Student: The target is a DUF3850 domain-containing protein from Ravarandavirus, with the sequence MSDSYNKALQDVDLRMSVTHDLKVDPYYFGLVATKKKPFEVRNNDRNFKVGDYILLREFDRSTKKYTGQQLAKIRITYVLEDYPALVEGYVVLGLDLSGMAYSREPDRSDLPVRVDPV

The starting minibinder is MKIEELIEYLNEILDSIPEDGGFLRDLLMVSIDVFELQIEDGVDISEERKEKFLKVIKAALEEYKEENQ

Folding the sequences together gives this model.
Amino acid sequence: MSDSYNKALQDVDLRMSVTHDLKVDPYYFGLVATKKKPFEVRNNDRNFKVGDYILLREFDRSTKKYTGQQLAKIRITYVLEDYPALVEGYVVLGLDLSGMAYSREPDRSDLPVRVDPV
Amino acid sequence: MKIEELIEYLNEILDSIPEDGGFLRDLLMVSIDVFELQIEDGVDISEERKEKFLKVIKAALEEYKEENQ
Repeated sequence: MSDSYNKALQDVDLRMSVTHDLKVDPYYFGLVATKKKPFEVRNNDRNFKVGDYILLREFDRSTKKYTGQQLAKIRITYVLEDYPALVEGYVVLGLDLSGMAYSREPDRSDLPVRVDPV
Repeated sequence: MKIEELIEYLNEILDSIPEDGGFLRDLLMVSIDVFELQIEDGVDISEERKEKFLKVIKAALEEYKEENQ
């Protein structure tokens, strides 16, 4: 690539995509997992951008625990800010779920609760 | 109209259309989520905002009815 071409790309195109870790209630997790809810509504305290990714981590607010289920590789395709229902500071994120990957959280950093079996 | 009554109205419409109800279903779901989150955060939603929003919903309802008749 020429230096002049790379310079132009640097001025426009250098932002690395970000993956945002977001909690989601089990009900809404299920709707995303079945592709019935291809959007997310959030307070825009994270500077969401088109091209960023979302890792949805299922979180049960009644137990205050992550369930271990997550959906990865969700790409933000649209950031809606100008909608009559939205008060300033809130956004609707349009999501591409076509490359979405279900996984279980492999890292349970919690120690086993069992006492030494000796 | 109180915001709680508006949300109830939106849920009633949502319950009356099929799960594959297209644009109207998506619009209703997004709008309910928006209002519920904002209320949970203690945000005041003005009468002017509710009125502008209802114009959008009424237009979407009219279009849905024409497509499904």

Tutor: The structures and binding effects here are all model predictions, so experiments might show something different.

Student: What does p.Asp33Trp do to the binder?

Tutor: It makes a much poorer predicted binder. Asp33, on the second helix, forms a salt bridge with target Lys37 and rests against target Phe39. With tryptophan, no reliable bound arrangement emerges, perhaps because a bulky, neutral ring cannot replace that charge pairing.

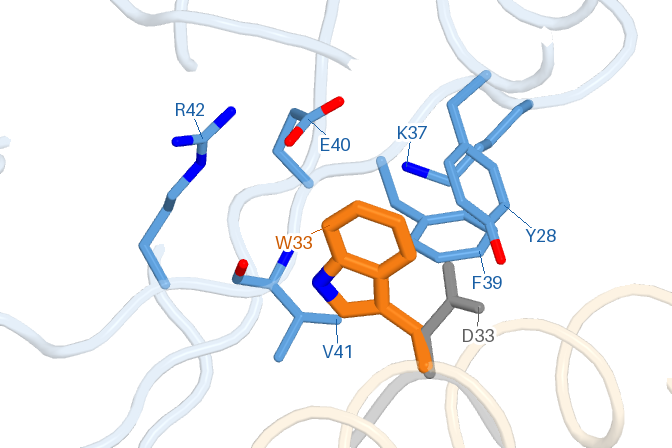
Near target Lys37 and Phe39, p.Asp33Trp is overlaid on the earlier pose, with the old side chain gray, the new one orange and target residues blue. Here and below, any dashes link polar atoms that lie close in one sampled model; the text counts only contacts that most of the models share.

Student: And p.Asp26Phe, on the same helix?

Tutor: This variant is a far better predicted binder and becomes the running best. Asp26 has no lasting contact, whereas phenylalanine lies against target Phe39. Covering that aromatic surface probably outweighs the loss of binder Gln38's contact with target Leu86.

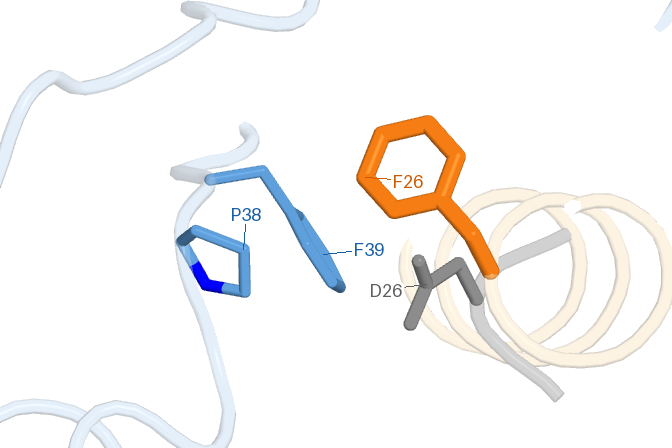
Substitution p.Asp26Phe is shown with target Pro38 and Phe39.

Student: With Phe26 in place, how does p.Val34Gln fare?

Tutor: Predicted binding is much poorer. Valine nestles against target Val41, Ala85 and Leu86. Here glutamine loses Val41 without gaining a hydrogen bond, which may leave its polar end unsatisfied. Binder Asp33 also loses its salt bridge and binder Leu37 some packing, despite new contacts from binder Phe23 and Phe26.

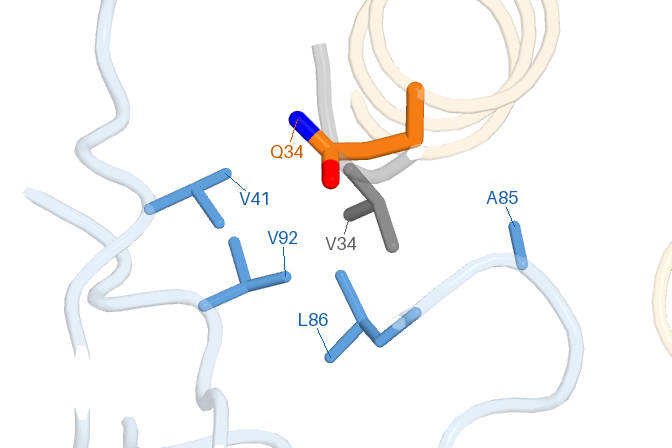
Target Val41, Ala85, Leu86 and Val92 surround p.Val34Gln.

Student: What about p.Val34Ile + p.Gln38Phe + p.Val43Phe?

Tutor: They give a far poorer predicted binder, with no dependable placement on the target. Binder Gln38 normally hydrogen-bonds to the backbone of target Ala85 and Val87, and both it and binder Val43, in a loop, touch target Val87 and Tyr90. Lost hydrogen bonds or crowding could be responsible, but no single substitution can be blamed.

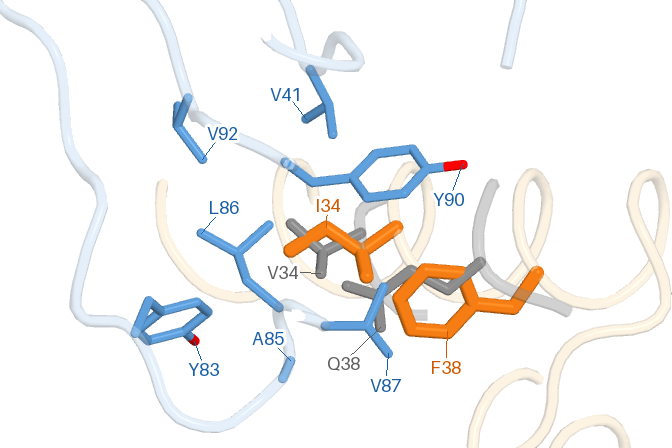
Substitutions p.Val34Ile + p.Gln38Phe appear with target Val41, Ala85, Val87 and Tyr90.

Student: And p.Gln38Ile alone?

Tutor: Again a much poorer predicted binder, with no trustworthy pose. Isoleucine cannot make glutamine's hydrogen bonds, so the backbone of target Ala85 and Val87 is probably left without a partner.

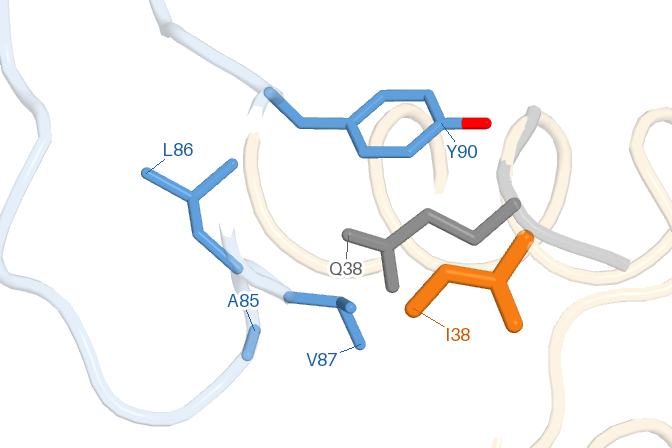
Overlaid on the earlier pose, p.Gln38Ile sits by target Ala85, Leu86, Val87 and Tyr90.

Student: What happens with p.Val34Gln + p.Phe35Trp + p.Gln38Ile?

Tutor: The result is a better predicted binder and the new running best. Gln34 takes over the hydrogen bonds to the backbone of target Ala85 and Val87, while Ile38 lies against target Val87 and Tyr90. Trp35 touches target Val87, where phenylalanine touched Ala85. Elsewhere, binder Leu27 and Ser31 release target Tyr83, binder Val30 and Asp33 reach target Val41, and binder Glu36 hydrogen-bonds to target Tyr28.

Gln34 and Ile38 each hurt alone, so they plausibly complement each other, moving the glutamine's job one helical turn along. Tryptophan's share cannot be separated out.

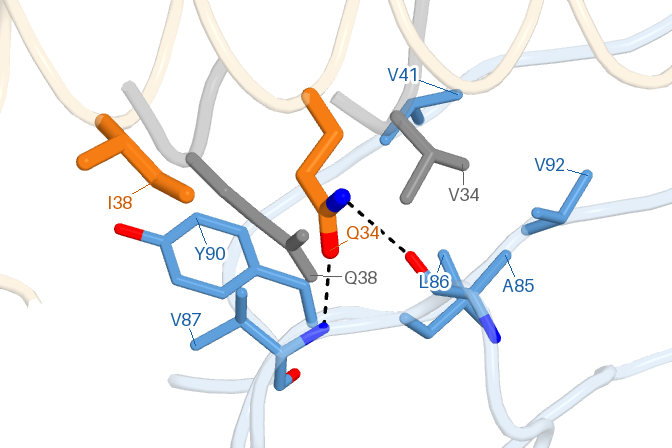
Substitutions p.Val34Gln + p.Gln38Ile are drawn with target Ala85, Leu86, Val87 and Tyr90.

Student: Building on that, what does p.Met29Trp do?

Tutor: Predicted binding is about the same, so methionine stays. Both side chains touch target Phe39, and tryptophan also reaches target Leu31 and Lys37. The contacts do not explain why that brings no gain.

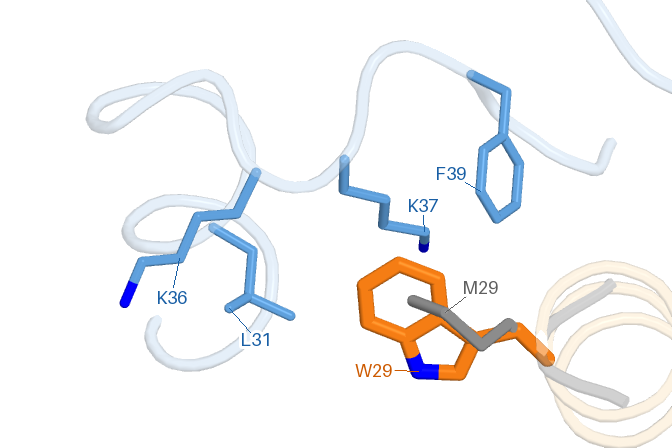
Target Leu31, Lys37 and Phe39 accompany p.Met29Trp.

Student: How about p.Asp33Glu + p.Ile38Met + p.Asp41Glu?

Tutor: That is a poorer predicted binder. Glu33 keeps the salt bridge to target Lys37, but trades a hydrogen bond with target Tyr28 for packing and nears the like-charged target Glu40. Met38 still touches target Val87 and Tyr90, and Glu41 retains the hydrogen bond to that tyrosine. This variant cannot tell us which substitution costs.

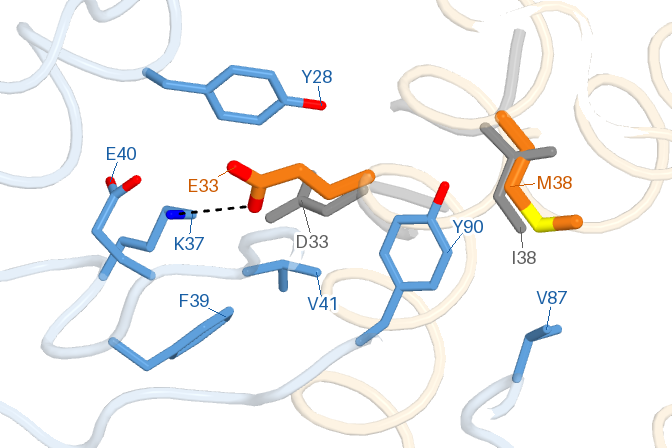
Substitutions p.Asp33Glu + p.Ile38Met are shown among target Tyr28, Lys37, Glu40, Val87 and Tyr90.

Student: And p.Leu37Met?

Tutor: It is neither a better nor a poorer predicted binder, and leucine is kept. Methionine preserves the contacts with target Arg42 and Tyr90 but gives up target Val41. The position seems to tolerate either nonpolar chain.

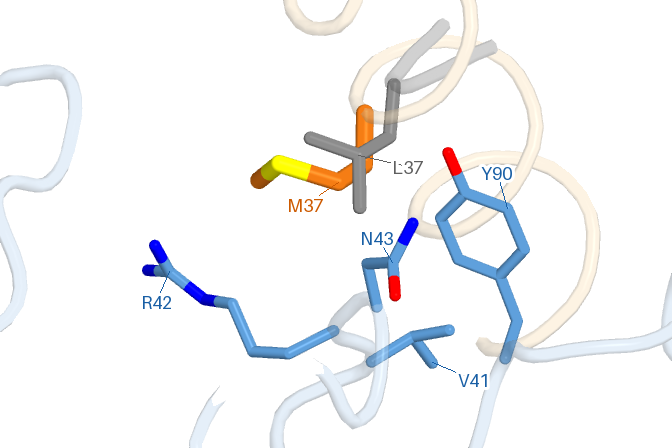
Target Val41, Arg42, Asn43 and Tyr90 frame p.Leu37Met.

Student: What of p.Ile39Val?

Tutor: The prediction is essentially unchanged, and Ile39 remains. Although it sits on the binding helix, neither side chain makes lasting contact with the target.

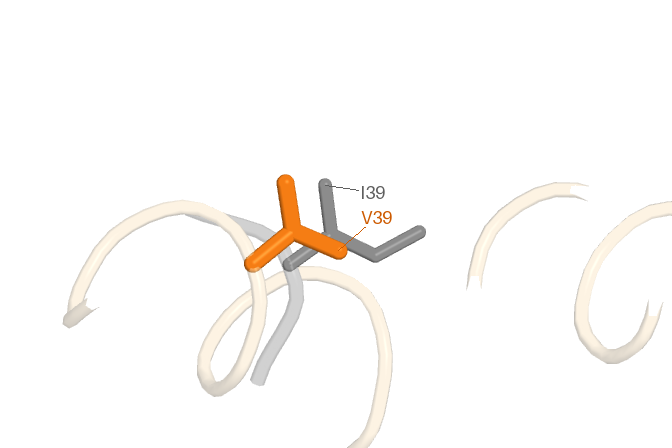
Substitution p.Ile39Val is shown with no target residue near enough to draw.

Student: What does p.Arg49Pro do, on the third helix?

Tutor: It yields a far poorer predicted binder. Arginine hydrogen-bonds to the backbone of target Pro84 and Leu86 and leans on target Val87. Proline loses all of this, and may also distort the helix, since its backbone nitrogen cannot donate a hydrogen bond.

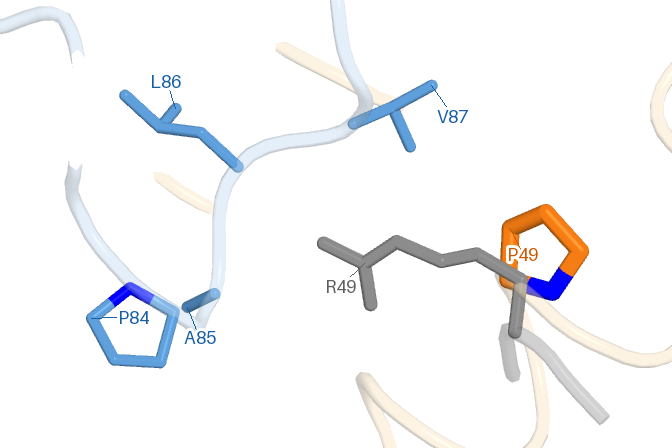
Substitution p.Arg49Pro appears beside target Pro84, Ala85, Leu86 and Val87.

Student: And p.Glu36Val + p.Val43Leu + p.Lys52Met?

Tutor: Together they make a poorer predicted binder. Leu43 meets target Tyr90 more fully than valine does, but Val36 loses the hydrogen bond to target Tyr28, and Met52 loses a faint contact with target Pro84. The missing hydrogen bond is a plausible cause, though it is not isolated.

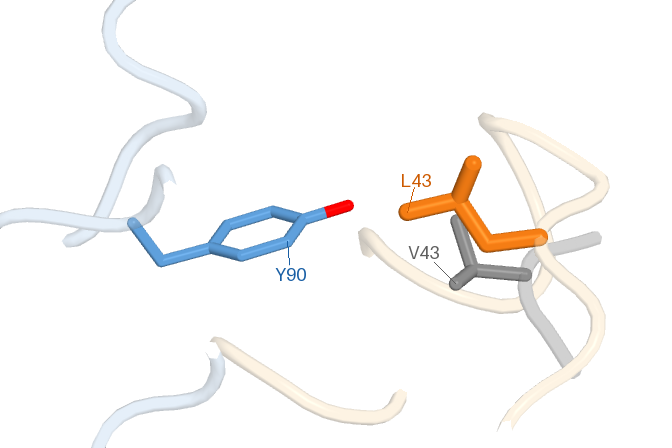
Substitution p.Val43Leu is drawn with target Tyr90.

Student: How does p.Ile38Leu compare with the running best?

Tutor: The leucine variant is a poorer predicted binder. It still touches target Val87 and Tyr90, but binder Gln34 loses its packing against Tyr90 and binder Trp35 its packing against Val87. Isoleucine's branching may hold these neighbours in a better fit.

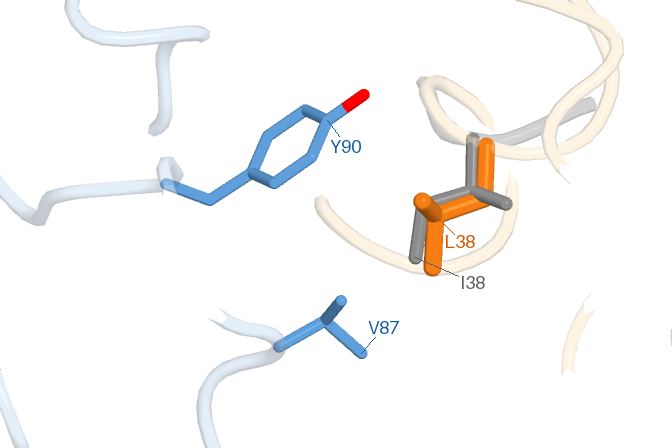
Target Val87 and Tyr90 lie beside p.Ile38Leu.

Student: What about p.Asp33Tyr?

Tutor: Predicted binding is far poorer. Tyrosine touches target Tyr28 and Val41 and hydrogen-bonds to target Glu40 and Arg42, but the salt bridge to target Lys37 is gone, and binder Leu37 no longer touches Arg42. As with tryptophan, a large neutral ring seems a poor replacement for the acid.

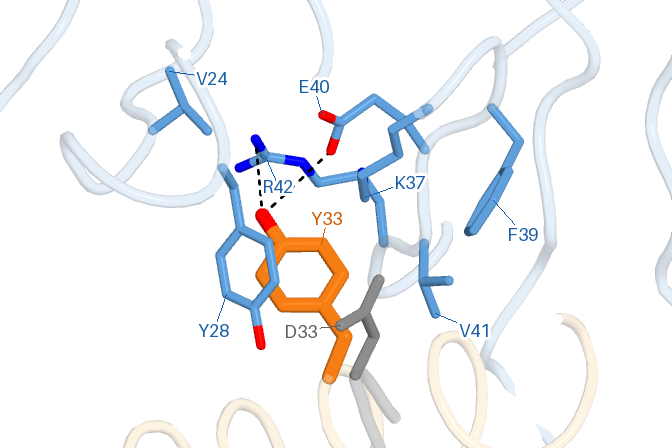
Substitution p.Asp33Tyr is shown with target Tyr28, Lys37, Glu40, Val41 and Arg42.

Student: And p.Ile38Gln, restoring the starting residue?

Tutor: This gives a much poorer predicted binder. Gln38 hydrogen-bonds to the backbone of target Ala85 but loses target Tyr90, and the binder shifts. It regains target Tyr83, while binder Asp33 loses its salt bridge and both it and binder Val30 leave target Val41. Glutamines at 34 and 38 may compete for the same backbone, which would also fit the result of p.Val34Gln alone.

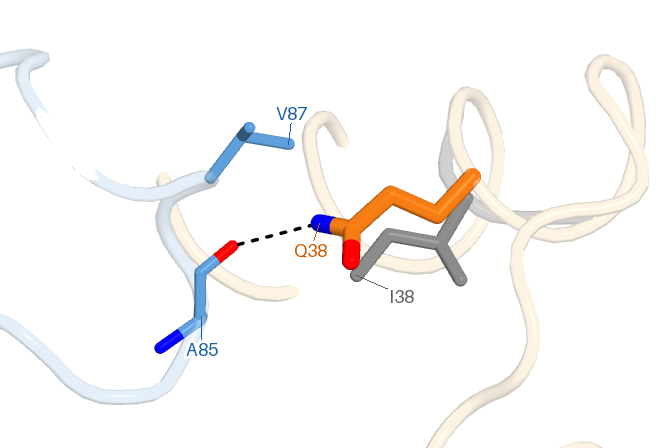
With the old binder overlaid on the new pose, p.Ile38Gln appears by target Ala85 and Val87.

Student: What does p.Asp41Ser do?

Tutor: It is about as good a predicted binder, so Asp41 stays. Aspartate hydrogen-bonds to target Tyr90, which serine only grazes. That bond apparently contributes little.

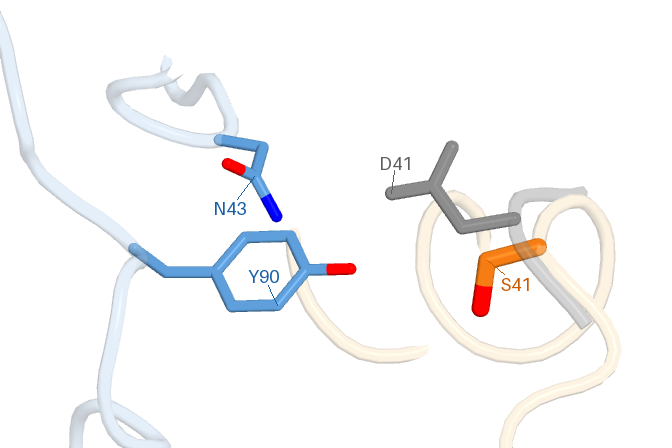
Target Asn43 and Tyr90 are drawn near p.Asp41Ser.

Student: And p.Asp33Glu by itself?

Tutor: It makes a better predicted binder and becomes the running best. Glutamate keeps the salt bridge to target Lys37 and the contact with target Val41, and rests on target Tyr28 instead of hydrogen-bonding to it. Its extra length may improve the fit enough to offset the nearby negative charge of target Glu40. The earlier loss with Glu33 therefore probably involves Met38, Glu41 or both.

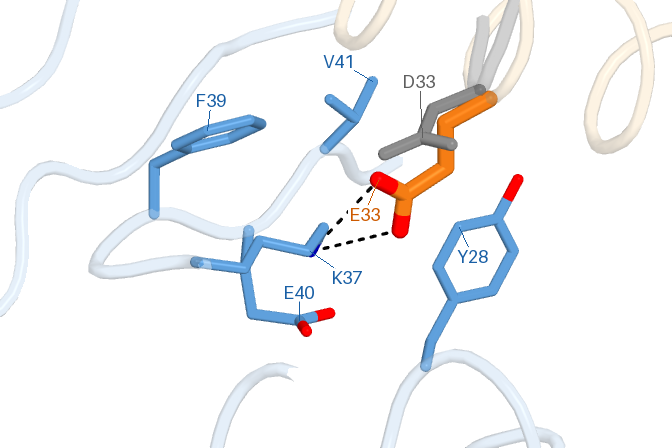
Substitution p.Asp33Glu sits among target Tyr28, Lys37, Phe39, Glu40 and Val41.

Student: What about p.Ile3Lys, on the first helix?

Tutor: Predicted binding hardly changes, so isoleucine is retained. Neither side chain has a lasting target contact, and a new touch between binder Lys52 and target Pro84 brings no evident benefit.

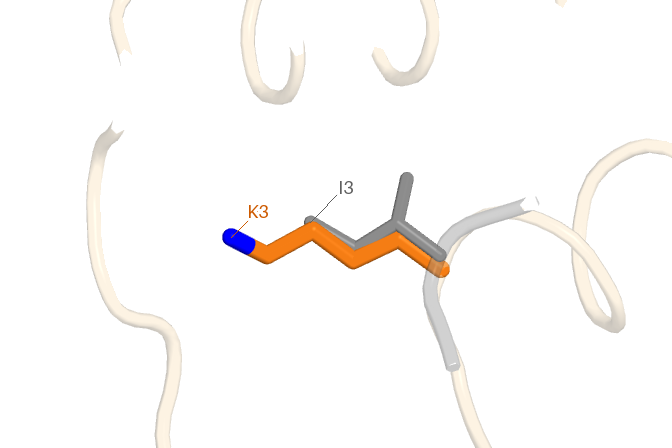
Substitution p.Ile3Lys is shown with no target residue within drawing range.

Student: Which design is best overall?

Tutor: The one carrying p.Asp26Phe + p.Asp33Glu + p.Val34Gln + p.Phe35Trp + p.Gln38Ile. It is a far better predicted binder than the start, with a confidently modelled interface, and its sequence is MKIEELIEYLNEILDSIPEDGGFLRFLLMVSIEQWELIIEDGVDISEERKEKFLKVIKAALEEYKEENQ

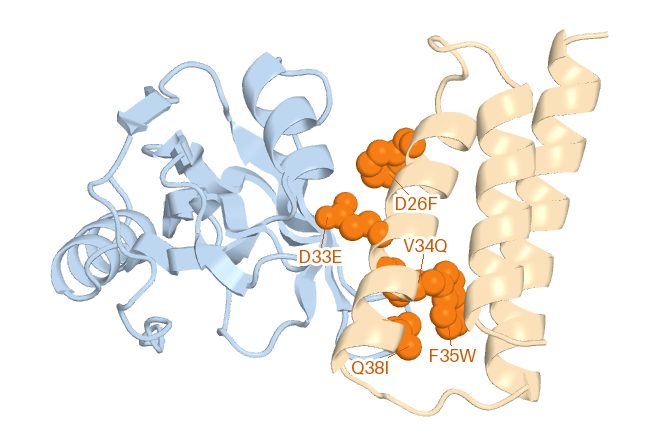
The final complex has the target in pale blue, the binder in pale orange and the side chains changed from the start as orange spheres.

Student: So what does this target want from a binder?

Tutor: The predictions favor a second helix that covers the target's nonpolar surface while satisfying its polar groups. That means phenylalanine at binder position 26 against target Phe39, alongside binder Met29 and Val30, and an acid at 33 for target Lys37, preferably glutamate. Leucine or methionine suits binder position 37, against target Arg42 and Tyr90.

They also favor hydrogen bonds to the backbone of the target loop from Pro84 to Val87, supplied by binder Arg49 on the third helix and by a glutamine at 34 or 38. The best arrangement seen pairs Gln34 with Ile38, accompanied by Trp35. Binder Glu36, facing target Tyr28, may be worth keeping too.

They disfavor large aromatic rings at 33, proline at 49, leucine in place of Ile38, and having glutamine at both 34 and 38 or at neither.